A proline in a loop just beyond an acidic helix marks this site on an archaeal Lrp/AsnC family transcriptional regulator. The binder is a nanobody, numbered sequentially along its chain, as is the target. Every structure and binding outcome here comes from computation, not measurement.

Target: MNESITAYVLIKTEVGKTDFVLKDILDIPKVSKGTMVTGDYDIVVEIVSDSVDDILSTVAQEIRQIRDVTETKTLIGTKLPSYSPRGNL

Starting nanobody: QVQLVESGGGLVQAGASLRLSCAASGSIENFIGKIMGWYRQAPGKQRELVAAISMKRGLTNYADSVKGRFTISRDRAKNMVYLQMNSLKPEDTAVYYCNFRYLIDGERKESWGQGTQVTVSS

This is the structural model for those sequences.
């Protein structure tokens, strides 16, 4: 069947702006999840789509256009044997 | 509480058009991240996205099966969303549910309408 693709977008924000960026991220209908995280990045975004081109367009035209986004890295998911541990995080 | 009032469904022949409307009401002024849209469910199938639009920015998401035929639009002032459905096919037959997603107090919330039947005969 036609299979959807899941991508994860790692986002750095300007200092003190992560809350505002996250709210703008969550206003994007194509974003399925967005979460503040610790470490080198400030937000992880999940996008589910039928095409890689749609995912990359979403990053370029919708995510990177948000004020105070300073860096993004896009990780395109593959169809490997799935593992779904129960729990938050 | 958010209430959703849907209208515009019906029975039409293949190739015809319909326009669905949905109005959101309630104490929604403090909500952010407002996304309205439509899902549909045919008998024996799972509910699937049709189209969604962000109320603030007008960003859209369409299912592939409706791209080029359906257009979602919004009226921010009235908290309304419209779905223009052109070139309808029998495969579009389903109950169409209005959906309203939002953030309040840092939590994502979701409300559903009662659904409106769209039937497309050949």
């Amino acid at each position: 069947m036609n299979e959807s693709i899941t991508a994860y977008v790692l986002i750095k924000t300007e200092v003190g702006k992560t809350d505002f960026v996250l709210k703008d991220i969550l206003d994007i209908p194509k974003v399925s999840k967005g979460t503040m995280v610790t470490g080198d990045y400030d937000i992880v975004v999940e996008i589910v789509s039928d095409s890689v081109d749609d995912i990359l367009s979403t990053v370029a035209q919708e995510i990177r256009q948000i004020r105070d986004v300073t860096e993004t890295k896009t990780l395109i998911g593959t169809k490997l044997p799935s593992y779904s541990p129960r729990g938050n995080l | 509480q958010v209430q959703l009032v849907e209208s515009g469904g019906g029975l039409v022949q293949a190739g015809a058009s319909l326009r669905l409307s949905c109005a959101a009401s309630g104490s929604i002024e403090n909500f952010i991240g407002k996304i309205m849209g439509w899902y549909r469910q045919a008998p024996g199938k799972q509910r699937e996205l049709v189209a969604a639009i962000s109320m603030k920015r007008g960003l859209t998401n369409y299912a592939d099966s409706v791209k080029g035929r359906f257009t979602i639009s919004r009226d921010r002032a009235k908290n309304m969303v419209y779905l223009q459905m052109n070139s309808l096919k029998p495969e579009d037959t389903a109950v169409y549910y209005c959906n309203f997603r939002y953030l309040i107090d840092g939590e994502r919330k979701e409300s559903w309408g009662q659904g409106t039947q769209v039937t497309v005969s050949s």

The proline is the target's P29. The preceding helix carries K23, D24, L26 and D27, and a strand follows at S32 to G34. Initially, the binder's CDR1 and CDR2 gather around target D27 and P29, while CDR3 lies against target L26. Each step edits the running best and is compared with it.

## Step 1: Lysine to arginine

Problem: What does K56R do in CDR2?

Solution: The design is predicted to bind far more tightly and becomes the running best. Lysine formed a salt bridge with target D24; arginine bridges both D24 and D27, probably because its broad guanidinium group can span neighboring carboxylates. Binder S54 also gains a hydrogen bond to target D27's backbone, and binder I32 shifts from target K23 to L26.

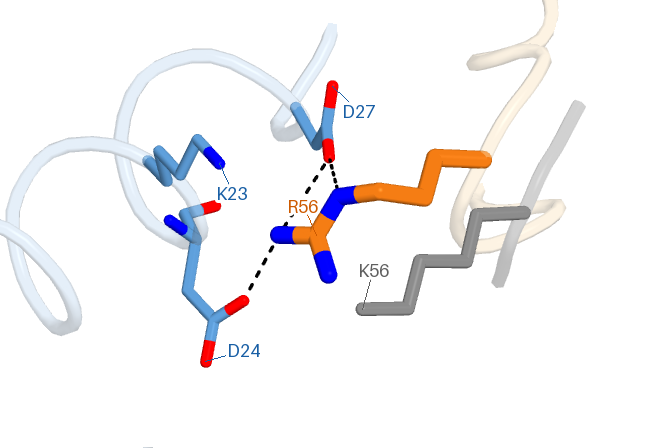
K56R near target K23, D24 and D27, with the old side chain gray, the new one orange and the target blue. Here and below, any dashes link polar atoms that lie close in one sampled model; only those that persist from model to model count as bonds in the text.

## Step 2: Mostly CDR1

Problem: How do I32G, G33A and I35Y in CDR1 fare with R57K in CDR2?

Solution: They underperform badly in silico, leaving no reliable placement. Binder I32 lay against target L26, and binder I35 against D27 and P29. Glycine removes a hydrophobic side chain and tyrosine may crowd, but neither edit is isolated.

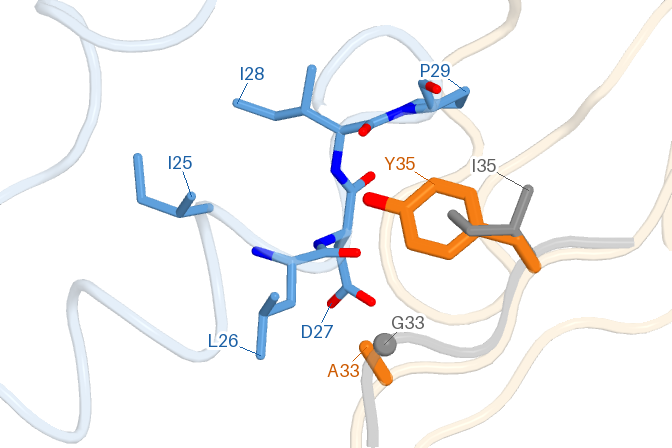
I35Y and G33A, overlaid on the earlier pose, near target L26, D27 and P29.

## Step 3: Aliphatic residues in CDR2

Problem: What follows from R57L and L59I?

Solution: The pair is more likely to bind, by the model, and is carried forward. Leucine gives up arginine's hydrogen bond to target D24's backbone but still rests against D27. Position 59 moves from target I28 to P29, whose nonpolar ring plausibly suits isoleucine. The gain belongs to the pair, and comes despite binder R56 now sitting near the like-charged target K23.

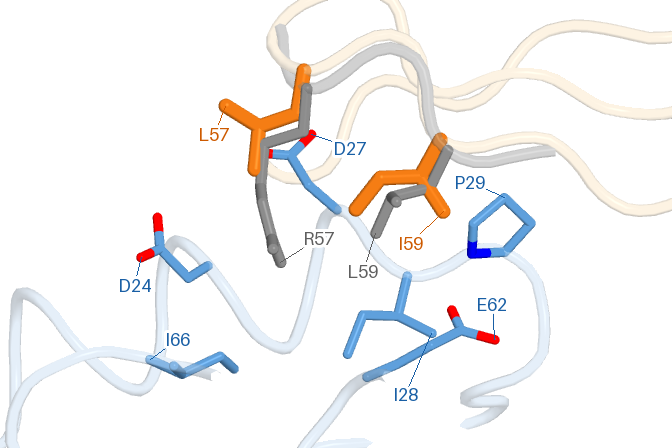
R57L and L59I near target D24, D27, I28 and P29.

## Step 4: Aromatics for arginines

Problem: What happens with R56W in CDR2 and R101Y in CDR3?

Solution: The change is computed to be strongly unfavorable, and the docking becomes uncertain. Tryptophan cannot form R56's salt bridges with target D24 and D27. Binder R101 had hydrogen-bonded to the backbone of target P29 and V31, so either loss could matter.

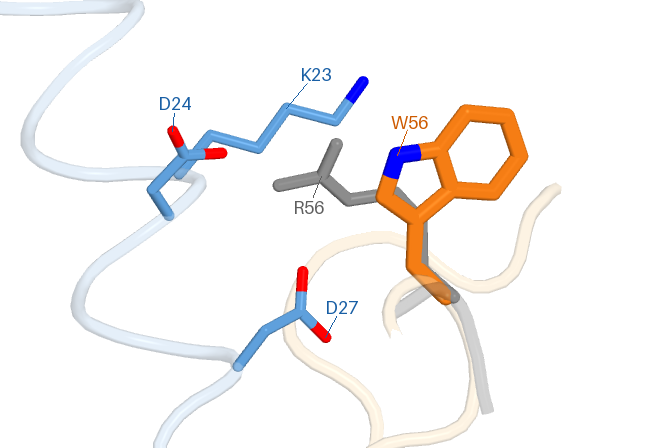
R56W, overlaid on the earlier pose, near target K23, D24 and D27.

## Step 5: Small polar residues

Problem: How do I35S in CDR1 and L57N in CDR2 compare?

Solution: Predicted binding is much weaker, with no dependable pose. Both original side chains touched target D27, and I35 also met P29. The polar replacements probably offer too little nonpolar surface there.

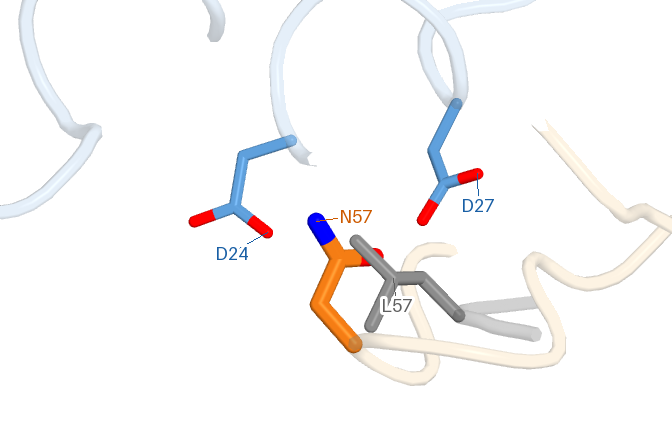
L57N near target D24 and D27.

## Step 6: A CDR3 lysine

Problem: What does K109R do?

Solution: The prediction is essentially unchanged, and the running best stays. Neither side chain holds a lasting contact with the target. The swap that mattered at position 56 has no acidic partner here.

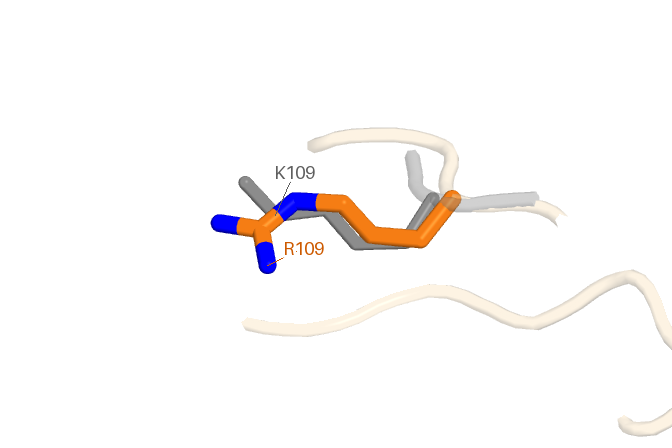
K109R, with no target residue close enough to draw.

## Step 7: Charge and size

Problem: What comes of K34N in CDR1 with R56D, I59V and N61W in CDR2?

Solution: By the model, binding is far less likely, and no clear pose emerges. Aspartate would face target D24 and D27, presumably turning attraction into repulsion. Tryptophan may also crowd target P29 and K30, where binder N61 sat.

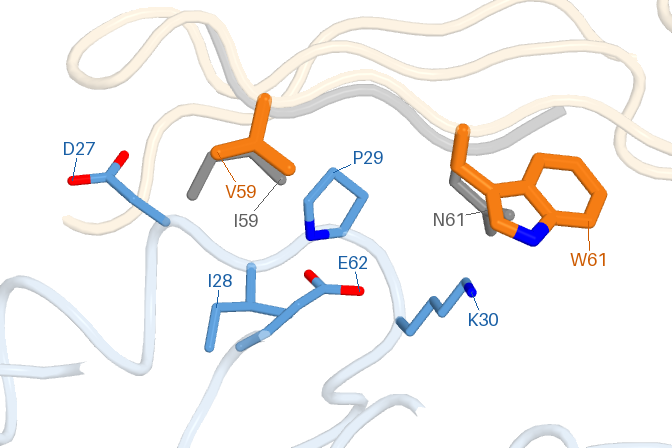
N61W and I59V, overlaid on the earlier pose, near target P29 and K30.

## Step 8: CDR1 and CDR3

Problem: How does the design respond to I28F and K34I in CDR1 with L103A and R108Q in CDR3?

Solution: It outperforms the running best in silico and replaces it. Binder R108 only grazed target S32, whereas glutamine lies against target K33 and hydrogen-bonds to the backbone of G34. A neutral amide may suit that lysine's neighborhood better, though no edit can be credited alone.

Meanwhile, alanine at 103 keeps little of leucine's contact with target L26, and binder R56 loses a hydrogen bond to target K23's backbone. Binder position 28 still makes no stable contact, and 34 still just brushes target D27.

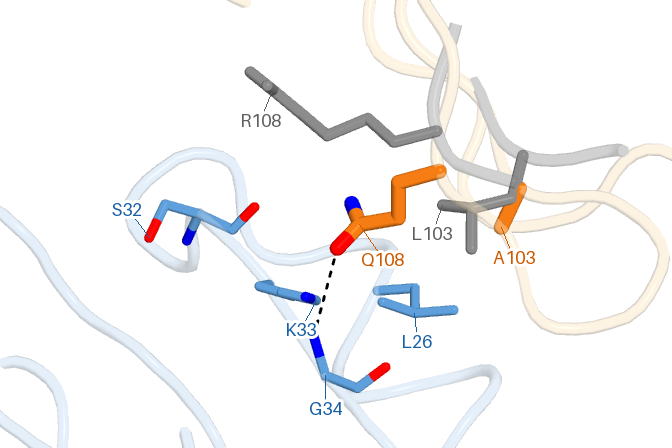
R108Q and L103A near target L26, S32, K33 and G34.

## Step 9: Aspartates

Problem: What is the effect of G33D in CDR1 with S54N, L57D and I59L in CDR2?

Solution: The set is computed to be highly unfavorable, and its placement is unresolved. Both new aspartates replace residues beside target D27, so repulsion is plausible. Asparagine may also disturb binder S54's hydrogen bond to that residue's backbone.

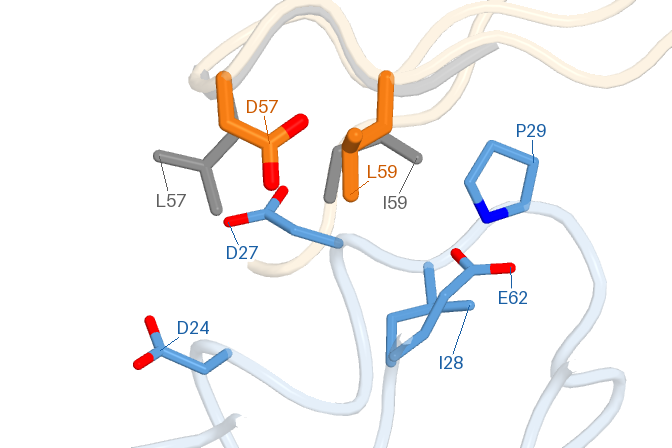
I59L and L57D, overlaid on the earlier pose, near target D24, D27 and P29.

## Step 10: Larger CDR2 side chains

Problem: What do S54K and I59F bring?

Solution: The variant is predicted to bind far more weakly and finds no trustworthy orientation. Lysine might seem suited to target D27, but serine bonded to its backbone, probably in tight quarters. Phenylalanine may likewise fit target P29 less well than isoleucine.

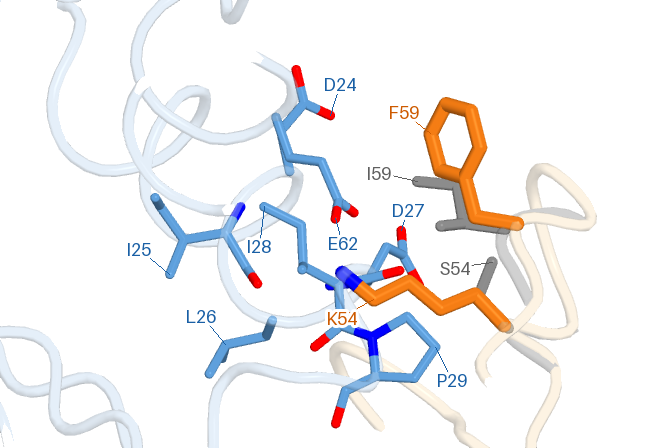
S54K and I59F, overlaid on the earlier pose, near target D27, I28 and P29.

## Step 11: Rings in CDR1 and CDR2

Problem: How do I34F, I53V, L57F and N61Y perform together?

Solution: They underperform severely in silico, without a settled pose. Rings replace binder L57, against target D27, and binder N61, against P29 and K30. Crowding is possible, but the contacts do not single out a cause.

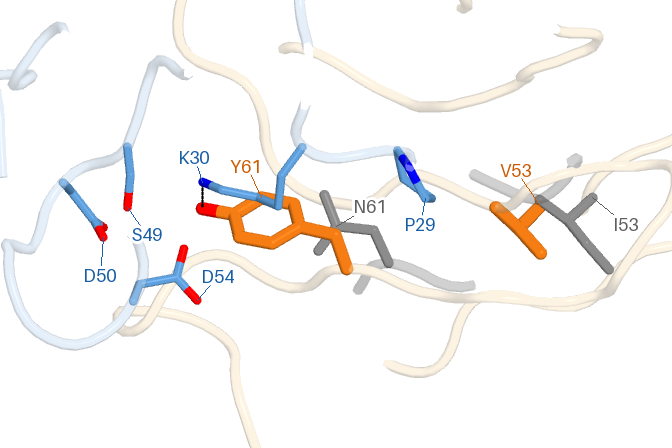
N61Y and I53V near target P29, K30 and D50.

## Step 12: Across CDR2

Problem: Where do A52Y, I53F, L57G and N61D lead?

Solution: This variant is much less likely to bind, by the model, which cannot place it securely. Binder positions 52 and 53 only skimmed target P29 and may lack room for rings. Glycine also removes the leucine side chain that met target D27.

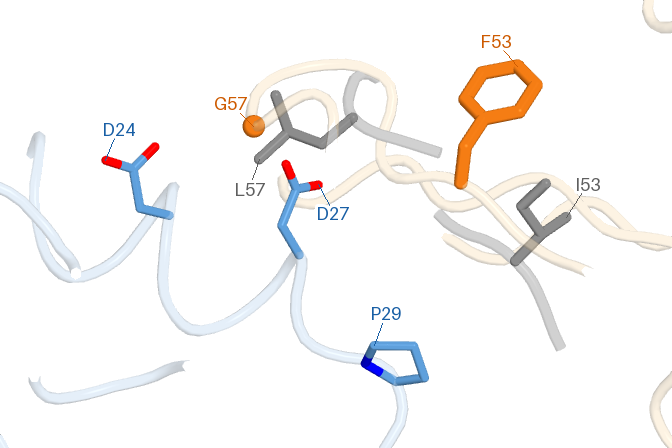
L57G and I53F near target D24, D27 and P29.

## Step 13: A glycine and a threonine

Problem: What results from G33R in CDR1 and T60S in CDR2?

Solution: Predicted binding weakens sharply, and the pose is in doubt. Binder G33 lightly touched target L26 and D27, and binder T60 grazed P29. Arginine is the more drastic change and may not fit where glycine did.

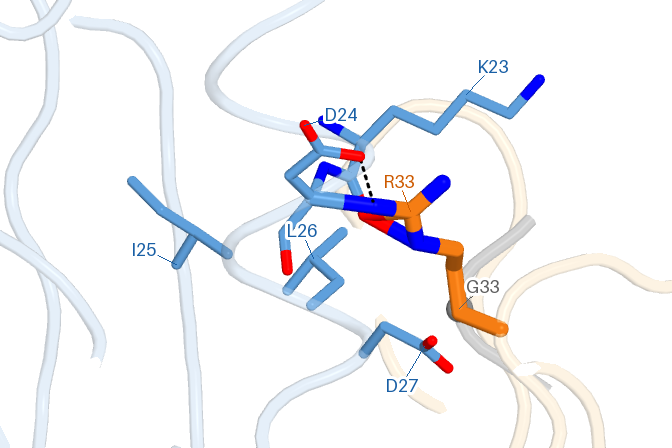
G33R near target L26 and D27.

## Step 14: A CDR1 asparagine

Problem: What does N30G do?

Solution: It performs about equally in silico and is not kept. Neither residue steadily engages the target. Binder Q108 loses its hydrogen bond to target G34, suggesting that this bond alone does not explain step 8.

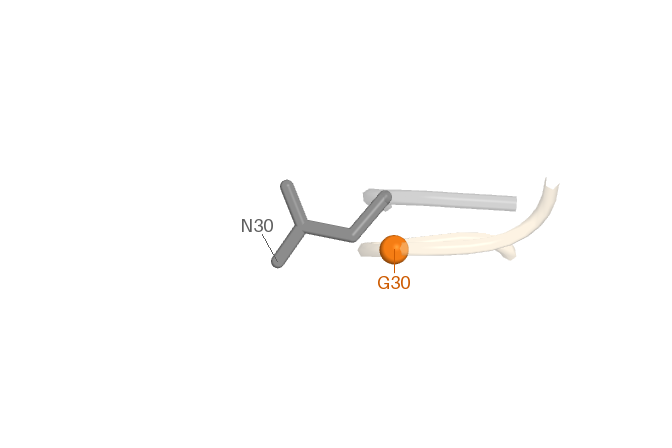
N30G, with no target residue close enough to draw.

## Step 15: Across the binding loops

Problem: How do G33Y, R56K, I59M and Q108Y combine?

Solution: The combination is computed to be very unfavorable, with no credible docking. R56K reverses step 1, probably costing the salt bridge to target D27. Tyrosines also replace the tiny binder G33 and the glutamine against target K33, so the cause may be shared.

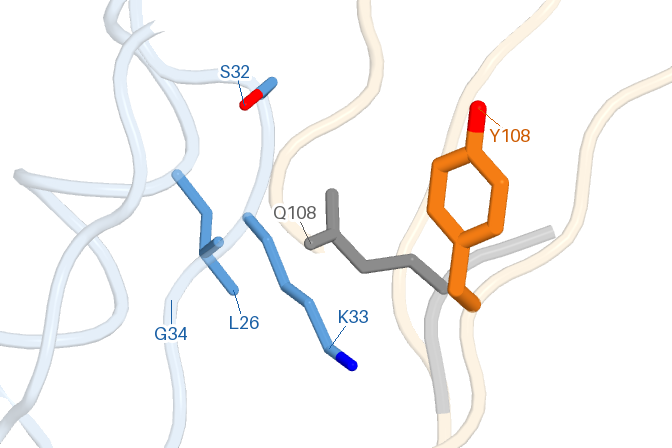
Q108Y, overlaid on the earlier pose, near target S32, K33 and G34.

## Step 16: Threonine and glutamines

Problem: What happens with I35T in CDR1 and I53V, R56Q and T60Q in CDR2?

Solution: The model rates binding far less likely and leaves the pose undetermined. Glutamine lacks the charge to pair with target D24 and D27. Threonine keeps isoleucine's branching but offers target P29 less nonpolar surface.

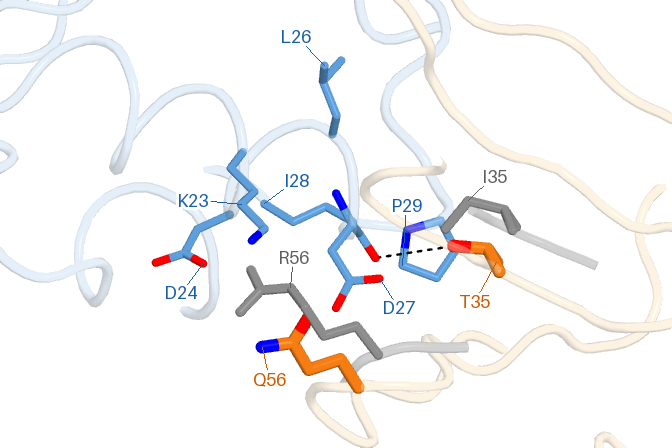
I35T and R56Q near target D24, D27 and P29.

## Step 17: Serine to alanine, and more

Problem: How do G33R, I53V, S54A and Q108Y fare?

Solution: The design underperforms by a wide margin in silico, with no convincing arrangement. Alanine removes the hydroxyl that probably bonded to target D27's backbone. The other edits each appeared in earlier unfavorable sets, so S54A cannot be blamed alone.

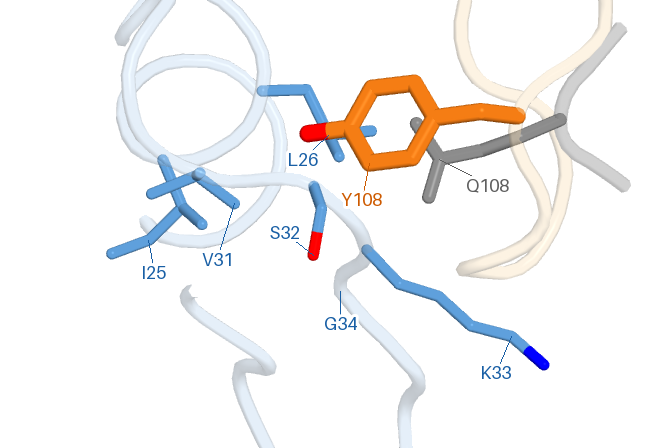
Q108Y, overlaid on the earlier pose, near target S32, K33 and G34.

## Step 18: Neighbors in CDR1

Problem: What does N30G do alongside F31M?

Solution: Predicted binding stays about level, and the running best stands. Neither position has a persistent target contact, before or after. Binder Q108 again loses its hydrogen bond to target G34.

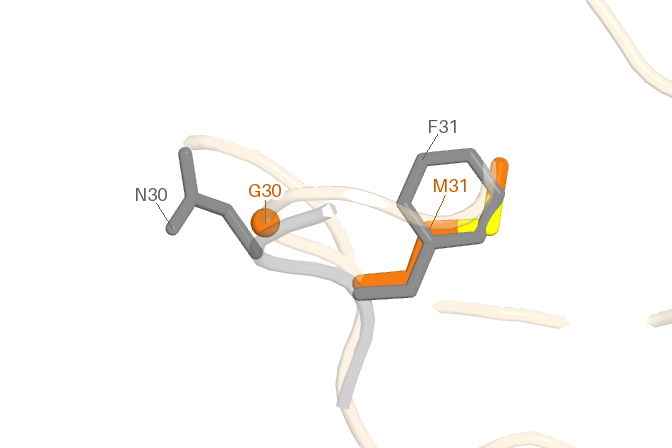
N30G and F31M, with no target residue close enough to draw.

## What the target wants

The overall best is the step 8 design, carrying I28F, K34I, K56R, R57L, L59I, L103A and R108Q. It is predicted to bind far more tightly than the start, with a confidently modelled interface.

Final nanobody: QVQLVESGGGLVQAGASLRLSCAASGSFENFIGIIMGWYRQAPGKQRELVAAISMRLGITNYADSVKGRFTISRDRAKNMVYLQMNSLKPEDTAVYYCNFRYAIDGEQKESWGQGTQVTVSS

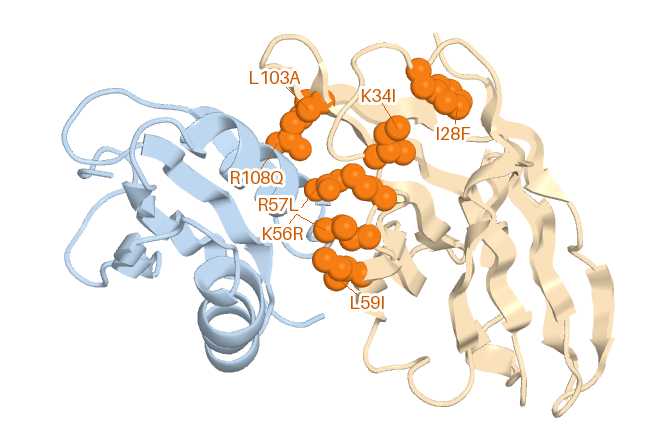
The final complex, with the target pale blue, the binder pale orange and side chains that differ from the start as orange spheres.

The predictions most clearly favor arginine at binder position 56, pairing with target D24 and D27. On evidence from combined edits, they also favor aliphatic binder residues: I32 against target L26, L57 against D27, and I35 and I59 against P29. Polar binder residues complete the interface, with S54 and R101 bonding to the target backbone at D27 and V31, N61 beside target P29 and K30, and Q108 against target K33.

Binder positions 30, 31 and 109 tolerate the edits tried. The predictions argue against acidic residues facing the acidic helix, replacing binder R56, shrinking binder I35 or L57, and adding bulk at binder G33, S54 or N61.